The target, a PemK/MazF family toxin of a type II toxin-antitoxin system from Eubacteriales: MVGKVYLSVVEYYDSKTKTTRKKGRPVLVVAGPRNNDYTVLPISTIKRREHLDSDYDIPIETNIRAGLALSEECFIRTHKQTTVHMGALIKQKGDMKNDYPDLYLTALQKMEEFQRHIMDDAL

The starting design, a 90-residue minibinder: DEDEFDEDLFFELLEELTRAYEEYQRSEGDPRAKRNVIELIRRLYEMYRKANGDESPSPETFGEFFYAAFPEFHNEAFYELVMRVIRELQ

This is the structural model for those sequences.
Amino acid sequence: MVGKVYLSVVEYYDSKTKTTRKKGRPVLVVAGPRNNDYTVLPISTIKRREHLDSDYDIPIETNIRAGLALSEECFIRTHKQTTVHMGALIKQKGDMKNDYPDLYLTALQKMEEFQRHIMDDAL
Amino acid sequence: DEDEFDEDLFFELLEELTRAYEEYQRSEGDPRAKRNVIELIRRLYEMYRKANGDESPSPETFGEFFYAAFPEFHNEAFYELVMRVIRELQ
Repeated sequence: MVGKVYLSVVEYYDSKTKTTRKKGRPVLVVAGPRNNDYTVLPISTIKRREHLDSDYDIPIETNIRAGLALSEECFIRTHKQTTVHMGALIKQKGDMKNDYPDLYLTALQKMEEFQRHIMDDAL
Repeated sequence: DEDEFDEDLFFELLEELTRAYEEYQRSEGDPRAKRNVIELIRRLYEMYRKANGDESPSPETFGEFFYAAFPEFHNEAFYELVMRVIRELQ
């Protein structure tokens, strides 16, 4: 699972229906398992420029997007790591580590940089 | 779709399971409502297994996901129902 892109189940609140709903979101798996959880980086479209982090949102090029079964312009959000239960990873979309290693290593490097900023802030 | 995994159907069935389990709770255990919940769990698990093939997590791992994915149903009865259904499908 590590190094692969998966469709993950996530929840969101739909204010129009006033219900919690579920949808799929692509994620890059970067660590685990640990107690049946994986550490992942979200892959997201970012429609408003003010929400884009110029340091930590890494664009996925068009040819790589096609190879990972991703249909829209999207970014690896290396500053937004989270954990997901392994059961939430419902379908492999591609293998970034083996097929696109330069992008994969760049994502890991940016995630590490961001962790250093967290430590600097906390100390 | 061409990977035999119908994403839209999968997420529609997750929503339907939410409603079906709420109905089962409101009915205080009506057998018809219970069968509906069981069938939805069965369908979701089979879709999950088919999409993942040989690299599928264990039935227990998928059962734990179901429990975690529906925090609004926090009780051991939901977990036991999910686990019983999934184990019967092994």

The site on the target combined strand residues Leu7 to Val9, Glu11, Arg21 to Gly24, His85, Ile90 and Lys91 with a short helical stretch, Met86 to Ala88. All the structures and binding effects described here came from computer prediction, not from experiments.

At the start, the binder's first helix set Phe11 against target Val9, Lys22, Lys23, Gly24 and Ile90, while Glu15 formed a salt bridge with target Arg21. Its second helix brought Tyr48 and Asn52 to target Ile90. On its third, Phe65 lay over target Val9, His85, Gly87 and Ala88, and the backbone of Ala69 hydrogen-bonded to target Lys22. Each step made one or more swaps in the best binder design so far.

## Step 1: Positions 11, 65 and 69

Phe11Arg, Phe65Trp and Ala69Asp together came out far behind the starting design in the prediction. The variant had no reliable pose, so its contacts were unknown. Charges at binder positions 11 and 69 and a larger ring at 65 may have suited the surface around target Val9 poorly, but their effects could not be separated.

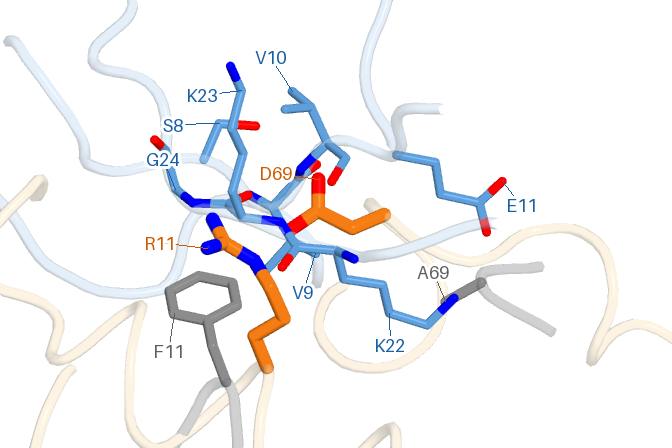
Phe11Arg and Ala69Asp laid onto the earlier pose near target Val9 and Lys22, with old side chains gray, new ones orange and target residues blue. Only one of the repeated predictions is pictured each time, with dashes for its possible hydrogen bonds; the description keeps to bonds found in a majority of the models.

## Step 2: Positions 52, 65 and 71

Asn52Met, Phe65Leu and Pro71His were predicted to impair binding. Again the binder could not be placed with confidence. Methionine lacks the amide of Asn52, which had hydrogen-bonded to the backbone of target Ile90, and leucine offers less surface than Phe65. Either might have mattered, as might the loss of a proline that had only grazed target Glu11.

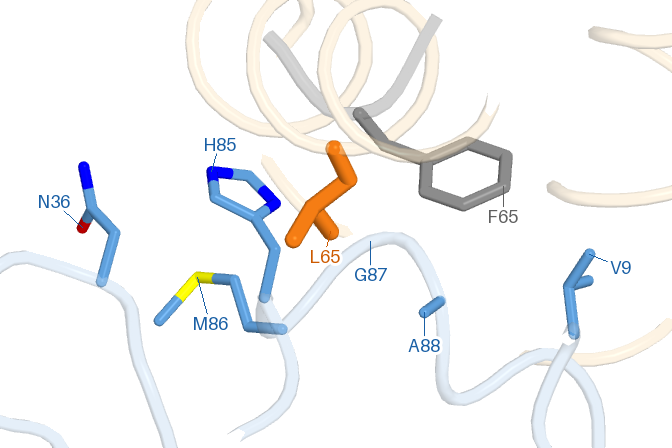
Phe65Leu overlaid on the earlier pose, beside target Val9, His85, Gly87 and Ala88.

## Step 3: Positions 7, 11 and 15

With Glu7Asp, Phe11Tyr and Glu15Asp, the design fell far behind in the prediction. No dependable pose emerged. Aspartate keeps the charge of glutamate but has less reach, which may have mattered where binder Glu7 met target Leu7 and Glu15 met target Arg21. Tyrosine also added a hydroxyl to a closely packed ring.

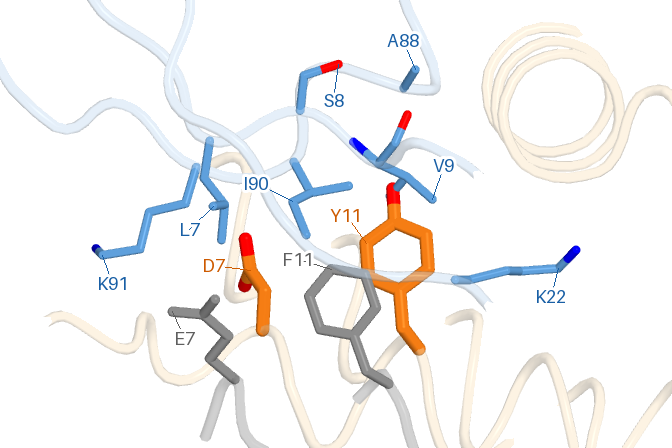
Phe11Tyr and Glu7Asp placed on the earlier pose, near target Leu7, Val9, Lys22 and Ile90.

## Step 4: Positions 5, 64 and 71

Phe5Tyr, Glu64Thr and Pro71Asp were predicted to impair binding severely. Binder Phe5 had rested on target Ile90 and Lys91, while Glu64 and Pro71 had only brushed target His85 and Glu11, respectively. An aspartate near that glutamate might have been repelled, but without a trustworthy pose this remained a guess.

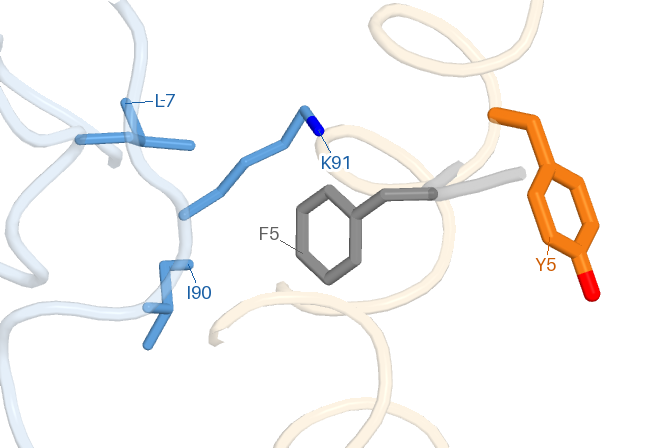
Phe5Tyr laid onto the earlier pose, with target Leu7, Ile90 and Lys91.

## Step 5: Position 11

Phe11Ser alone came out about level in the prediction and was not kept. Serine gave up most of the ring's packing, but still touched target Lys23 and made a hydrogen bond to the backbone of target Gly24.

The pose shifted too. Binder Phe10 and Leu14 reached target Val9, and Phe5 moved from target Ile90 to Leu7. The binder lost its Asn52 hydrogen bond and a salt bridge from Glu55 to target Lys4. This repacking may have compensated for the missing ring.

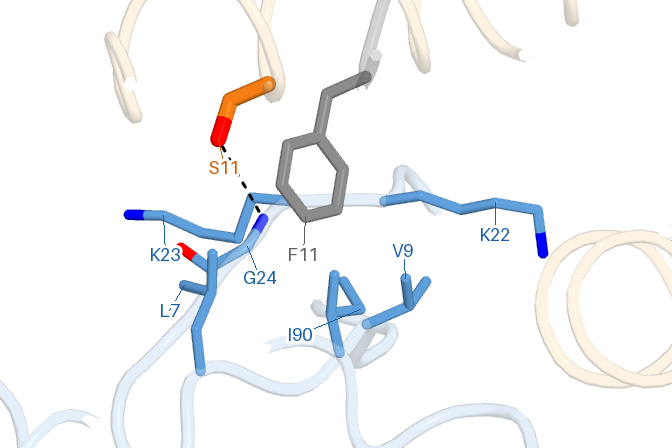
Phe11Ser with target Val9, Lys22, Lys23, Gly24 and Ile90.

## Step 6: Position 15

Glu15Tyr left predicted binding essentially unchanged, and the starting design stayed in place. The salt bridge to target Arg21 gave way to packing against the same residue. An aromatic ring can lie along an arginine side chain, and here that seemed a roughly even trade.

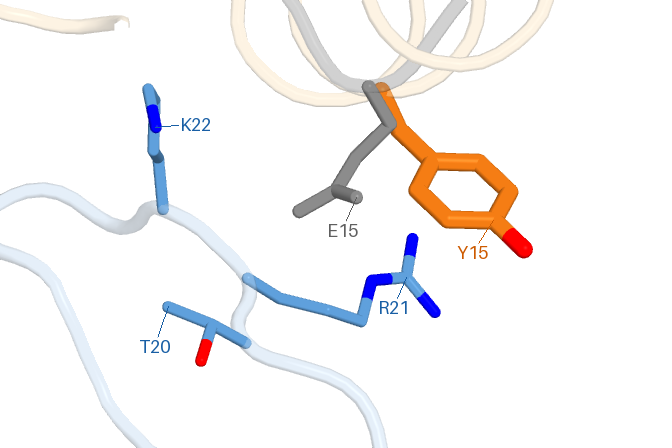
Glu15Tyr beside target Thr20, Arg21 and Lys22.

## Step 7: Positions 3, 61 and 69

Asp3Gln, Thr61Ser and Ala69Arg put the design far behind in the prediction. Its pose was too uncertain to read. Binder Asp3 had hardly met target Lys91, and Thr61 had packed on target Met86. Serine removed a methyl group there, while arginine brought bulk and positive charge close to target Lys22, either of which could have hurt.

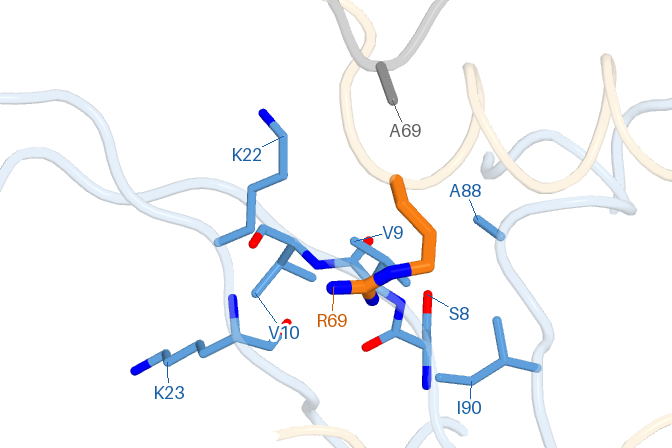
Ala69Arg overlaid on the earlier pose, near target Val9, Lys22 and Ala88.

## Step 8: Positions 7, 11 and 48

A large predicted loss of binding followed Glu7Asp, Phe11Leu and Tyr48Asn. No convincing complex was found. All three swaps shrank side chains that had packed on the target, including binder Tyr48 on target Gly87 and Ile90. Since serine had been tolerated at binder position 11, losing that ring alone was not a sufficient explanation.

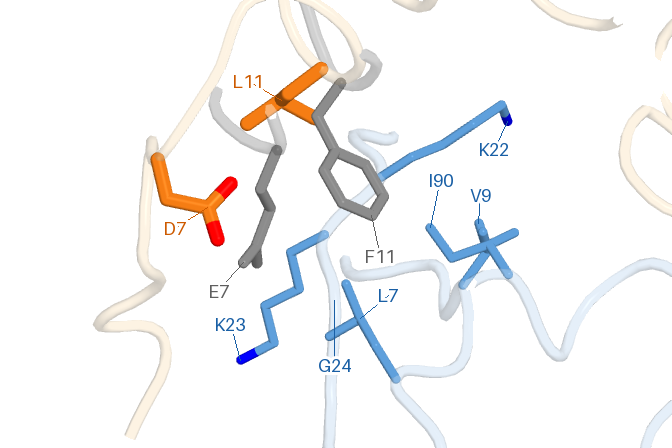
Phe11Leu and Glu7Asp placed on the earlier pose, with target Leu7, Val9, Lys22 and Ile90.

## Step 9: Positions 5, 11 and 51

The combination of Phe5Tyr, Phe11Met and Ala51Ile came out far behind in the prediction. All three binder positions had been near target Ile90, although Ala51 only skimmed it and target Lys91. A branched isoleucine might have crowded that corner, but the pose was too doubtful to tell.

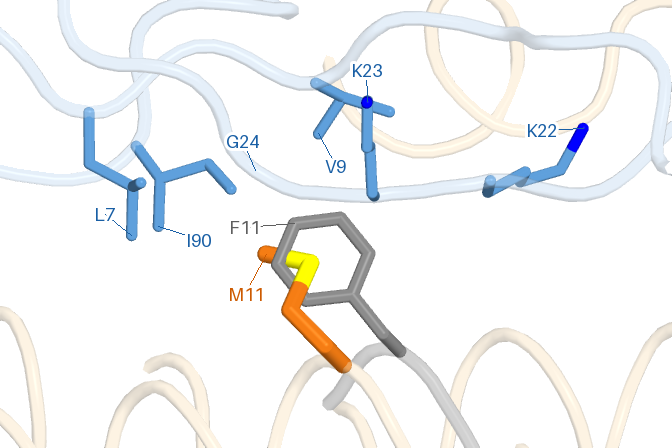
Phe11Met with target Leu7, Val9, Lys22 to Gly24 and Ile90.

## Step 10: Positions 11, 52 and 65

Phe11Tyr, Asn52Leu and Phe65Glu were predicted to impair binding greatly. The variant yielded no credible pose. Leucine could not replace the side-chain hydrogen bond from binder Asn52 to target Ile90, and glutamate put a charge where a ring had covered target Val9 and Ala88. Both were plausible costs, and neither was tested alone.

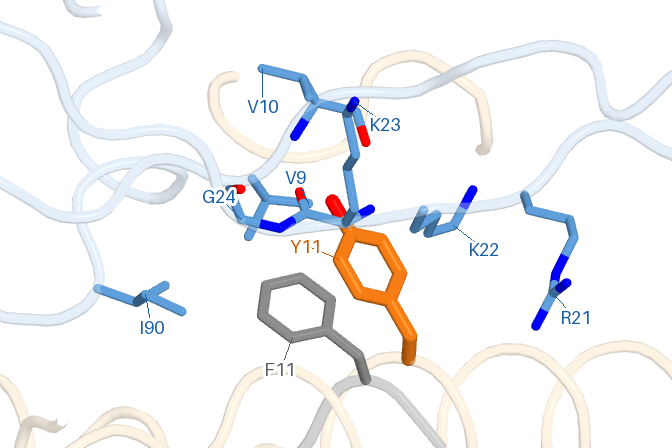
Phe11Tyr laid onto the earlier pose, among target Val9, Lys22, Gly24 and Ile90.

## Step 11: Positions 15, 27 and 68

Glu15Asn, Ser27Thr and Ala68Gly came out far ahead in the prediction, and all three were carried forward in the new best design so far. In place of the salt bridge, binder Asn15 packed on target Arg21 and Lys22 and hydrogen-bonded to the Lys22 backbone. A short amide is well suited to pairing with the exposed edge of a strand. Binder Gly68 lightly touched target His85, Gly87 and Ala88, where alanine had made no steady contact, and position 27 stayed clear of the target.

The pose moved as well. Binder Phe11 gained target Leu7, Leu14 gained target Val9, and Glu64 hydrogen-bonded to target His85. Binder Phe5 and Tyr48 left target Ile90, and the Glu55 salt bridge disappeared. The new backbone bond and a closer approach allowed by glycine may both have helped, but the credit belonged to the set.

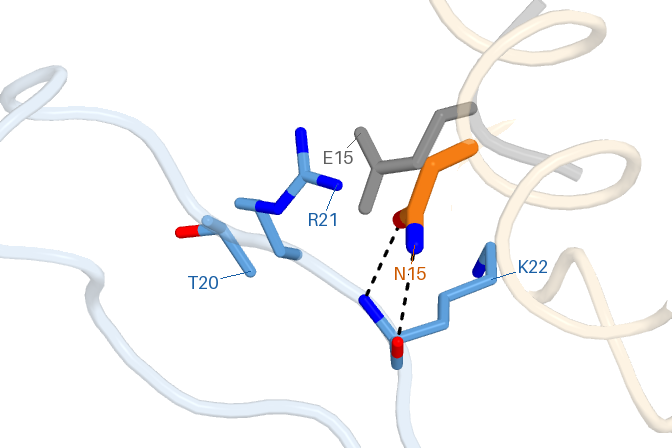
Glu15Asn alongside target Thr20, Arg21 and Lys22.

## Step 12: Position 11

Phe11Met was predicted to impair binding relative to this new design. Methionine kept target Leu7, Lys23, Gly24 and Ile90 but lost Val9 and Lys22. A salt bridge appeared between binder Glu7 and target Lys93, without making up the difference. In this pose, a flexible chain seemed to cover the patch less well than a broad ring.

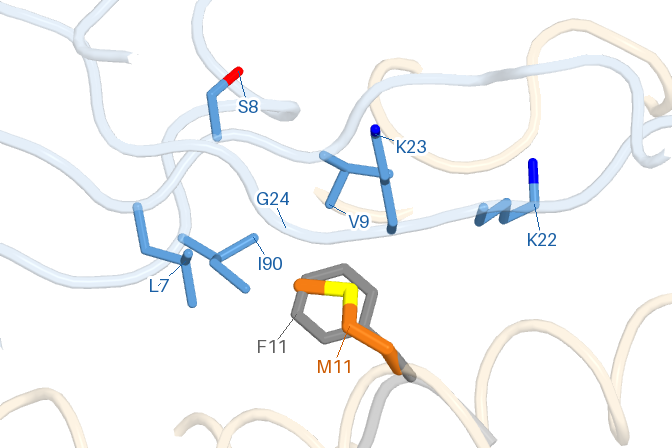
Phe11Met against target Leu7, Val9, Lys22 to Gly24 and Ile90.

## Step 13: Position 15

Asn15Tyr fell far behind in the prediction. Tyrosine still packed on target Arg21, but both the packing on target Lys22 and the hydrogen bond to its backbone were gone, and the salt bridge from binder Glu7 to target Lys93 did not rescue it.

Tyrosine had earlier matched glutamate here, and neither had made that backbone bond. This single swap therefore suggested that Asn15 supplied an important part of the predicted gain in step 11.

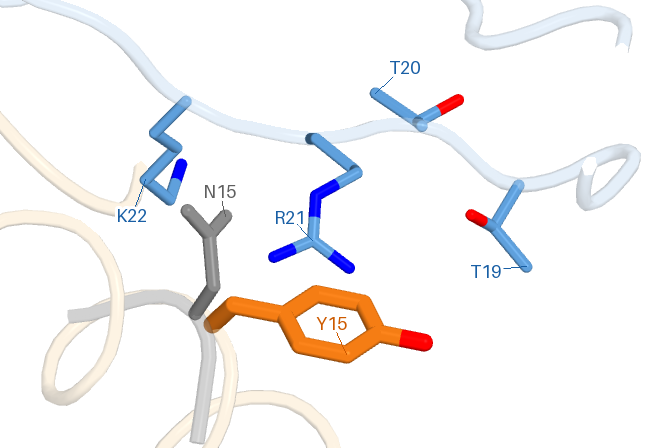
Asn15Tyr next to target Thr19 through Lys22.

## Step 14: Positions 2, 65 and 72

Together, Glu2Asp, Phe65Leu and Glu72Ser came out behind in the prediction. Binder position 2 lost a backbone hydrogen bond to target Lys91, and Leu65 sat on target Gly87, whereas Phe65 had by now settled on target Ile90. Binder Ser72 hydrogen-bonded to target Glu11 and Lys22, removing a like-charge pairing with the first but also a salt bridge with the second.

Elsewhere, binder Phe11 lost target Ile90, and Glu64 and Tyr67 lost target His85. These losses may have outweighed new contacts from binder Tyr48 to target Ile90 and from Glu7 to target Lys93.

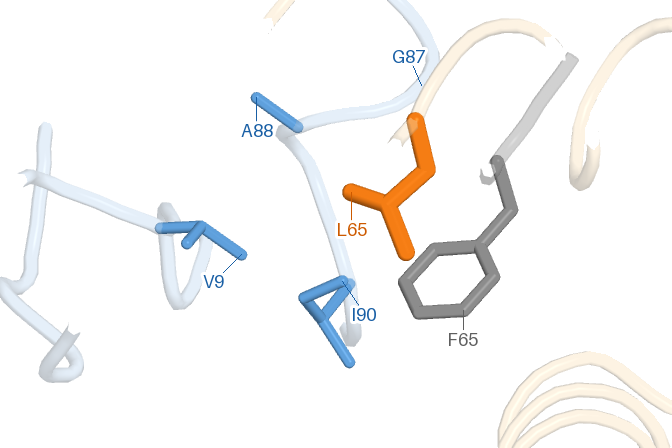
Phe65Leu with target Val9, Gly87, Ala88 and Ile90.

## Step 15: Position 11

Predicted binding was impaired by Phe11Ile. Of the ring's packing partners, isoleucine retained only target Lys23. Binder Tyr67 also left target His85, although Phe65 gained target Gly87 and Glu7 paired with target Lys93. As with methionine, being hydrophobic was apparently not enough, and this pose seemed to call for the ring's shape and reach.

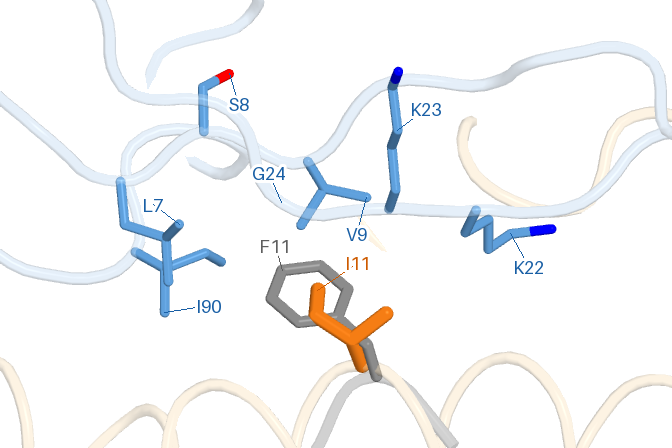
Phe11Ile among target Leu7, Val9, Lys22 to Gly24 and Ile90.

## Step 16: Position 64

Glu64Thr was predicted to improve binding and became part of the best design so far. Glutamate had packed on and hydrogen-bonded to target His85, whereas threonine packed on target Met86. A small nonpolar contact may have been worth more than a hydrogen bond from a long, charged side chain that water could also satisfy. The same swap had appeared in step 4, on a different background and with two companions, so that result had said little about it.

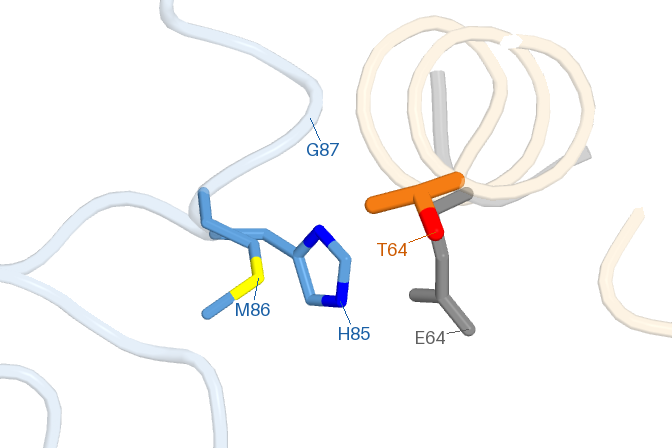
Glu64Thr beside target His85, Met86 and Gly87.

## Step 17: Positions 7, 65 and 69

Glu7Asp, Phe65Ile and Ala69Pro left the design far behind in the prediction. The pose shifted. Binder Asp7 only grazed target Leu7 and Lys91, and Ile65 lost target Ile90 and scarcely reached Gly87. Binder Pro69 packed on target His85, Gly87 and Ala88, without alanine's backbone hydrogen bond to target Lys22.

New contacts formed from binder Thr18 to target Lys22, Ala51 to target Lys91 and Phe70 to target Val9. However, binder Phe11 lost target Ile90, Tyr67 lost target His85, and Ala51 lost its backbone bond to target Lys91. Proline's rigid backbone and the two smaller side chains may all have contributed.

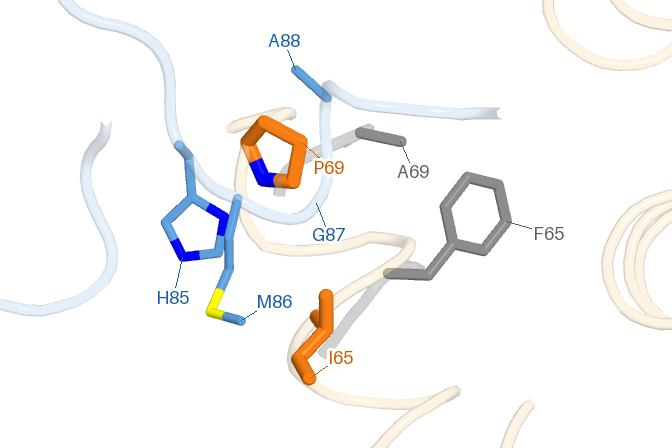
Ala69Pro and Phe65Ile near target His85 to Ala88, with the old binder laid onto the new pose.

## Step 18: Positions 33, 36 and 86

Ala33Tyr, Asn36Arg and Ile86Thr came out ahead in the prediction, and all were kept. None of these binder positions, on the second and fourth helices, touched the target steadily before or after. An effect on the binder's own fold was possible, but the contacts did not explain the gain.

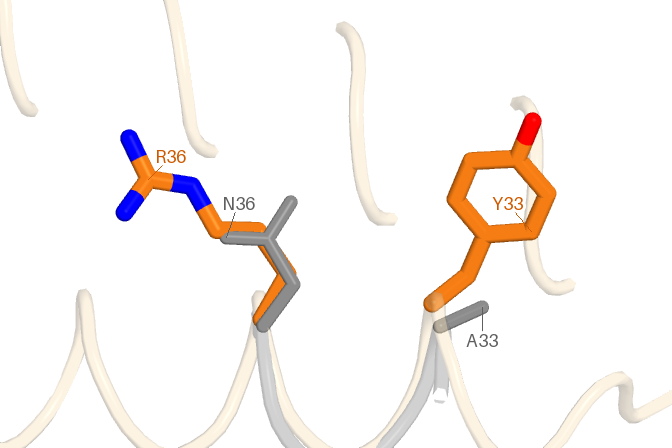
Ala33Tyr and Asn36Arg on the binder, with no target residue close enough to be drawn.

## The resulting design

The best design overall was the one from step 18: DEDEFDEDLFFELLNELTRAYEEYQRTEGDPRYKRRVIELIRRLYEMYRKANGDESPSPETFGTFFYGAFPEFHNEAFYELVMRVTRELQ

It carried Glu15Asn, Ser27Thr, Ala33Tyr, Asn36Arg, Glu64Thr, Ala68Gly and Ile86Thr. It came out far ahead of the start in the prediction, with a confidently modelled interface.

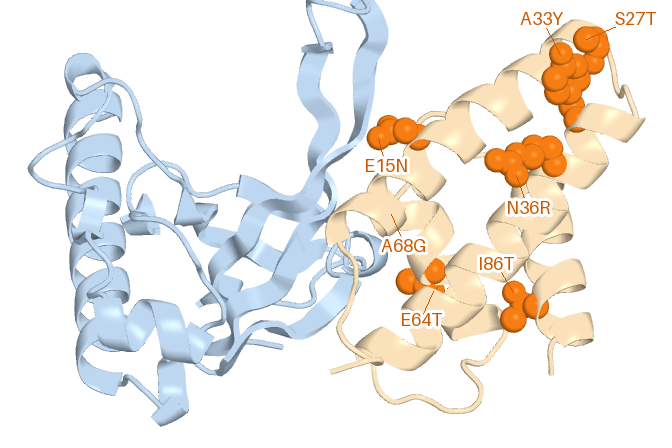
The whole final complex, with the target pale blue, the binder pale orange and the side chains that differ from the start shown as orange spheres.

## What this target wants from a binder

The predictions favored hydrophobic cover over target Leu7, Val9 and Ile90. In the final pose, binder Phe11 spanned these residues and target Lys22 to Gly24, supported by Phe10, Leu14 and Phe65. Phenylalanine outdid methionine and isoleucine at position 11, although serine had been tolerated in the starting design with a shifted pose.

They also favored hydrogen bonds involving the backbone. The clearest case was a short amide, binder Asn15, meeting the backbone of target Lys22. Binder Asn52 and Ala51 bonded to target Ile90 and Lys91, and Ala69 to target Lys22, though these positions were never varied alone. Near target His85 to Ala88, small binder side chains fared well: threonine at 64 on its own evidence, and glycine at 68 as part of a group.

The swaps to avoid, by these predictions, were tyrosine in place of Asn15 and methionine or isoleucine in place of Phe11. Every combination that replaced binder Phe65 or Ala69, or shortened Glu7, also fell behind, which argued for keeping them without showing which swap was responsible.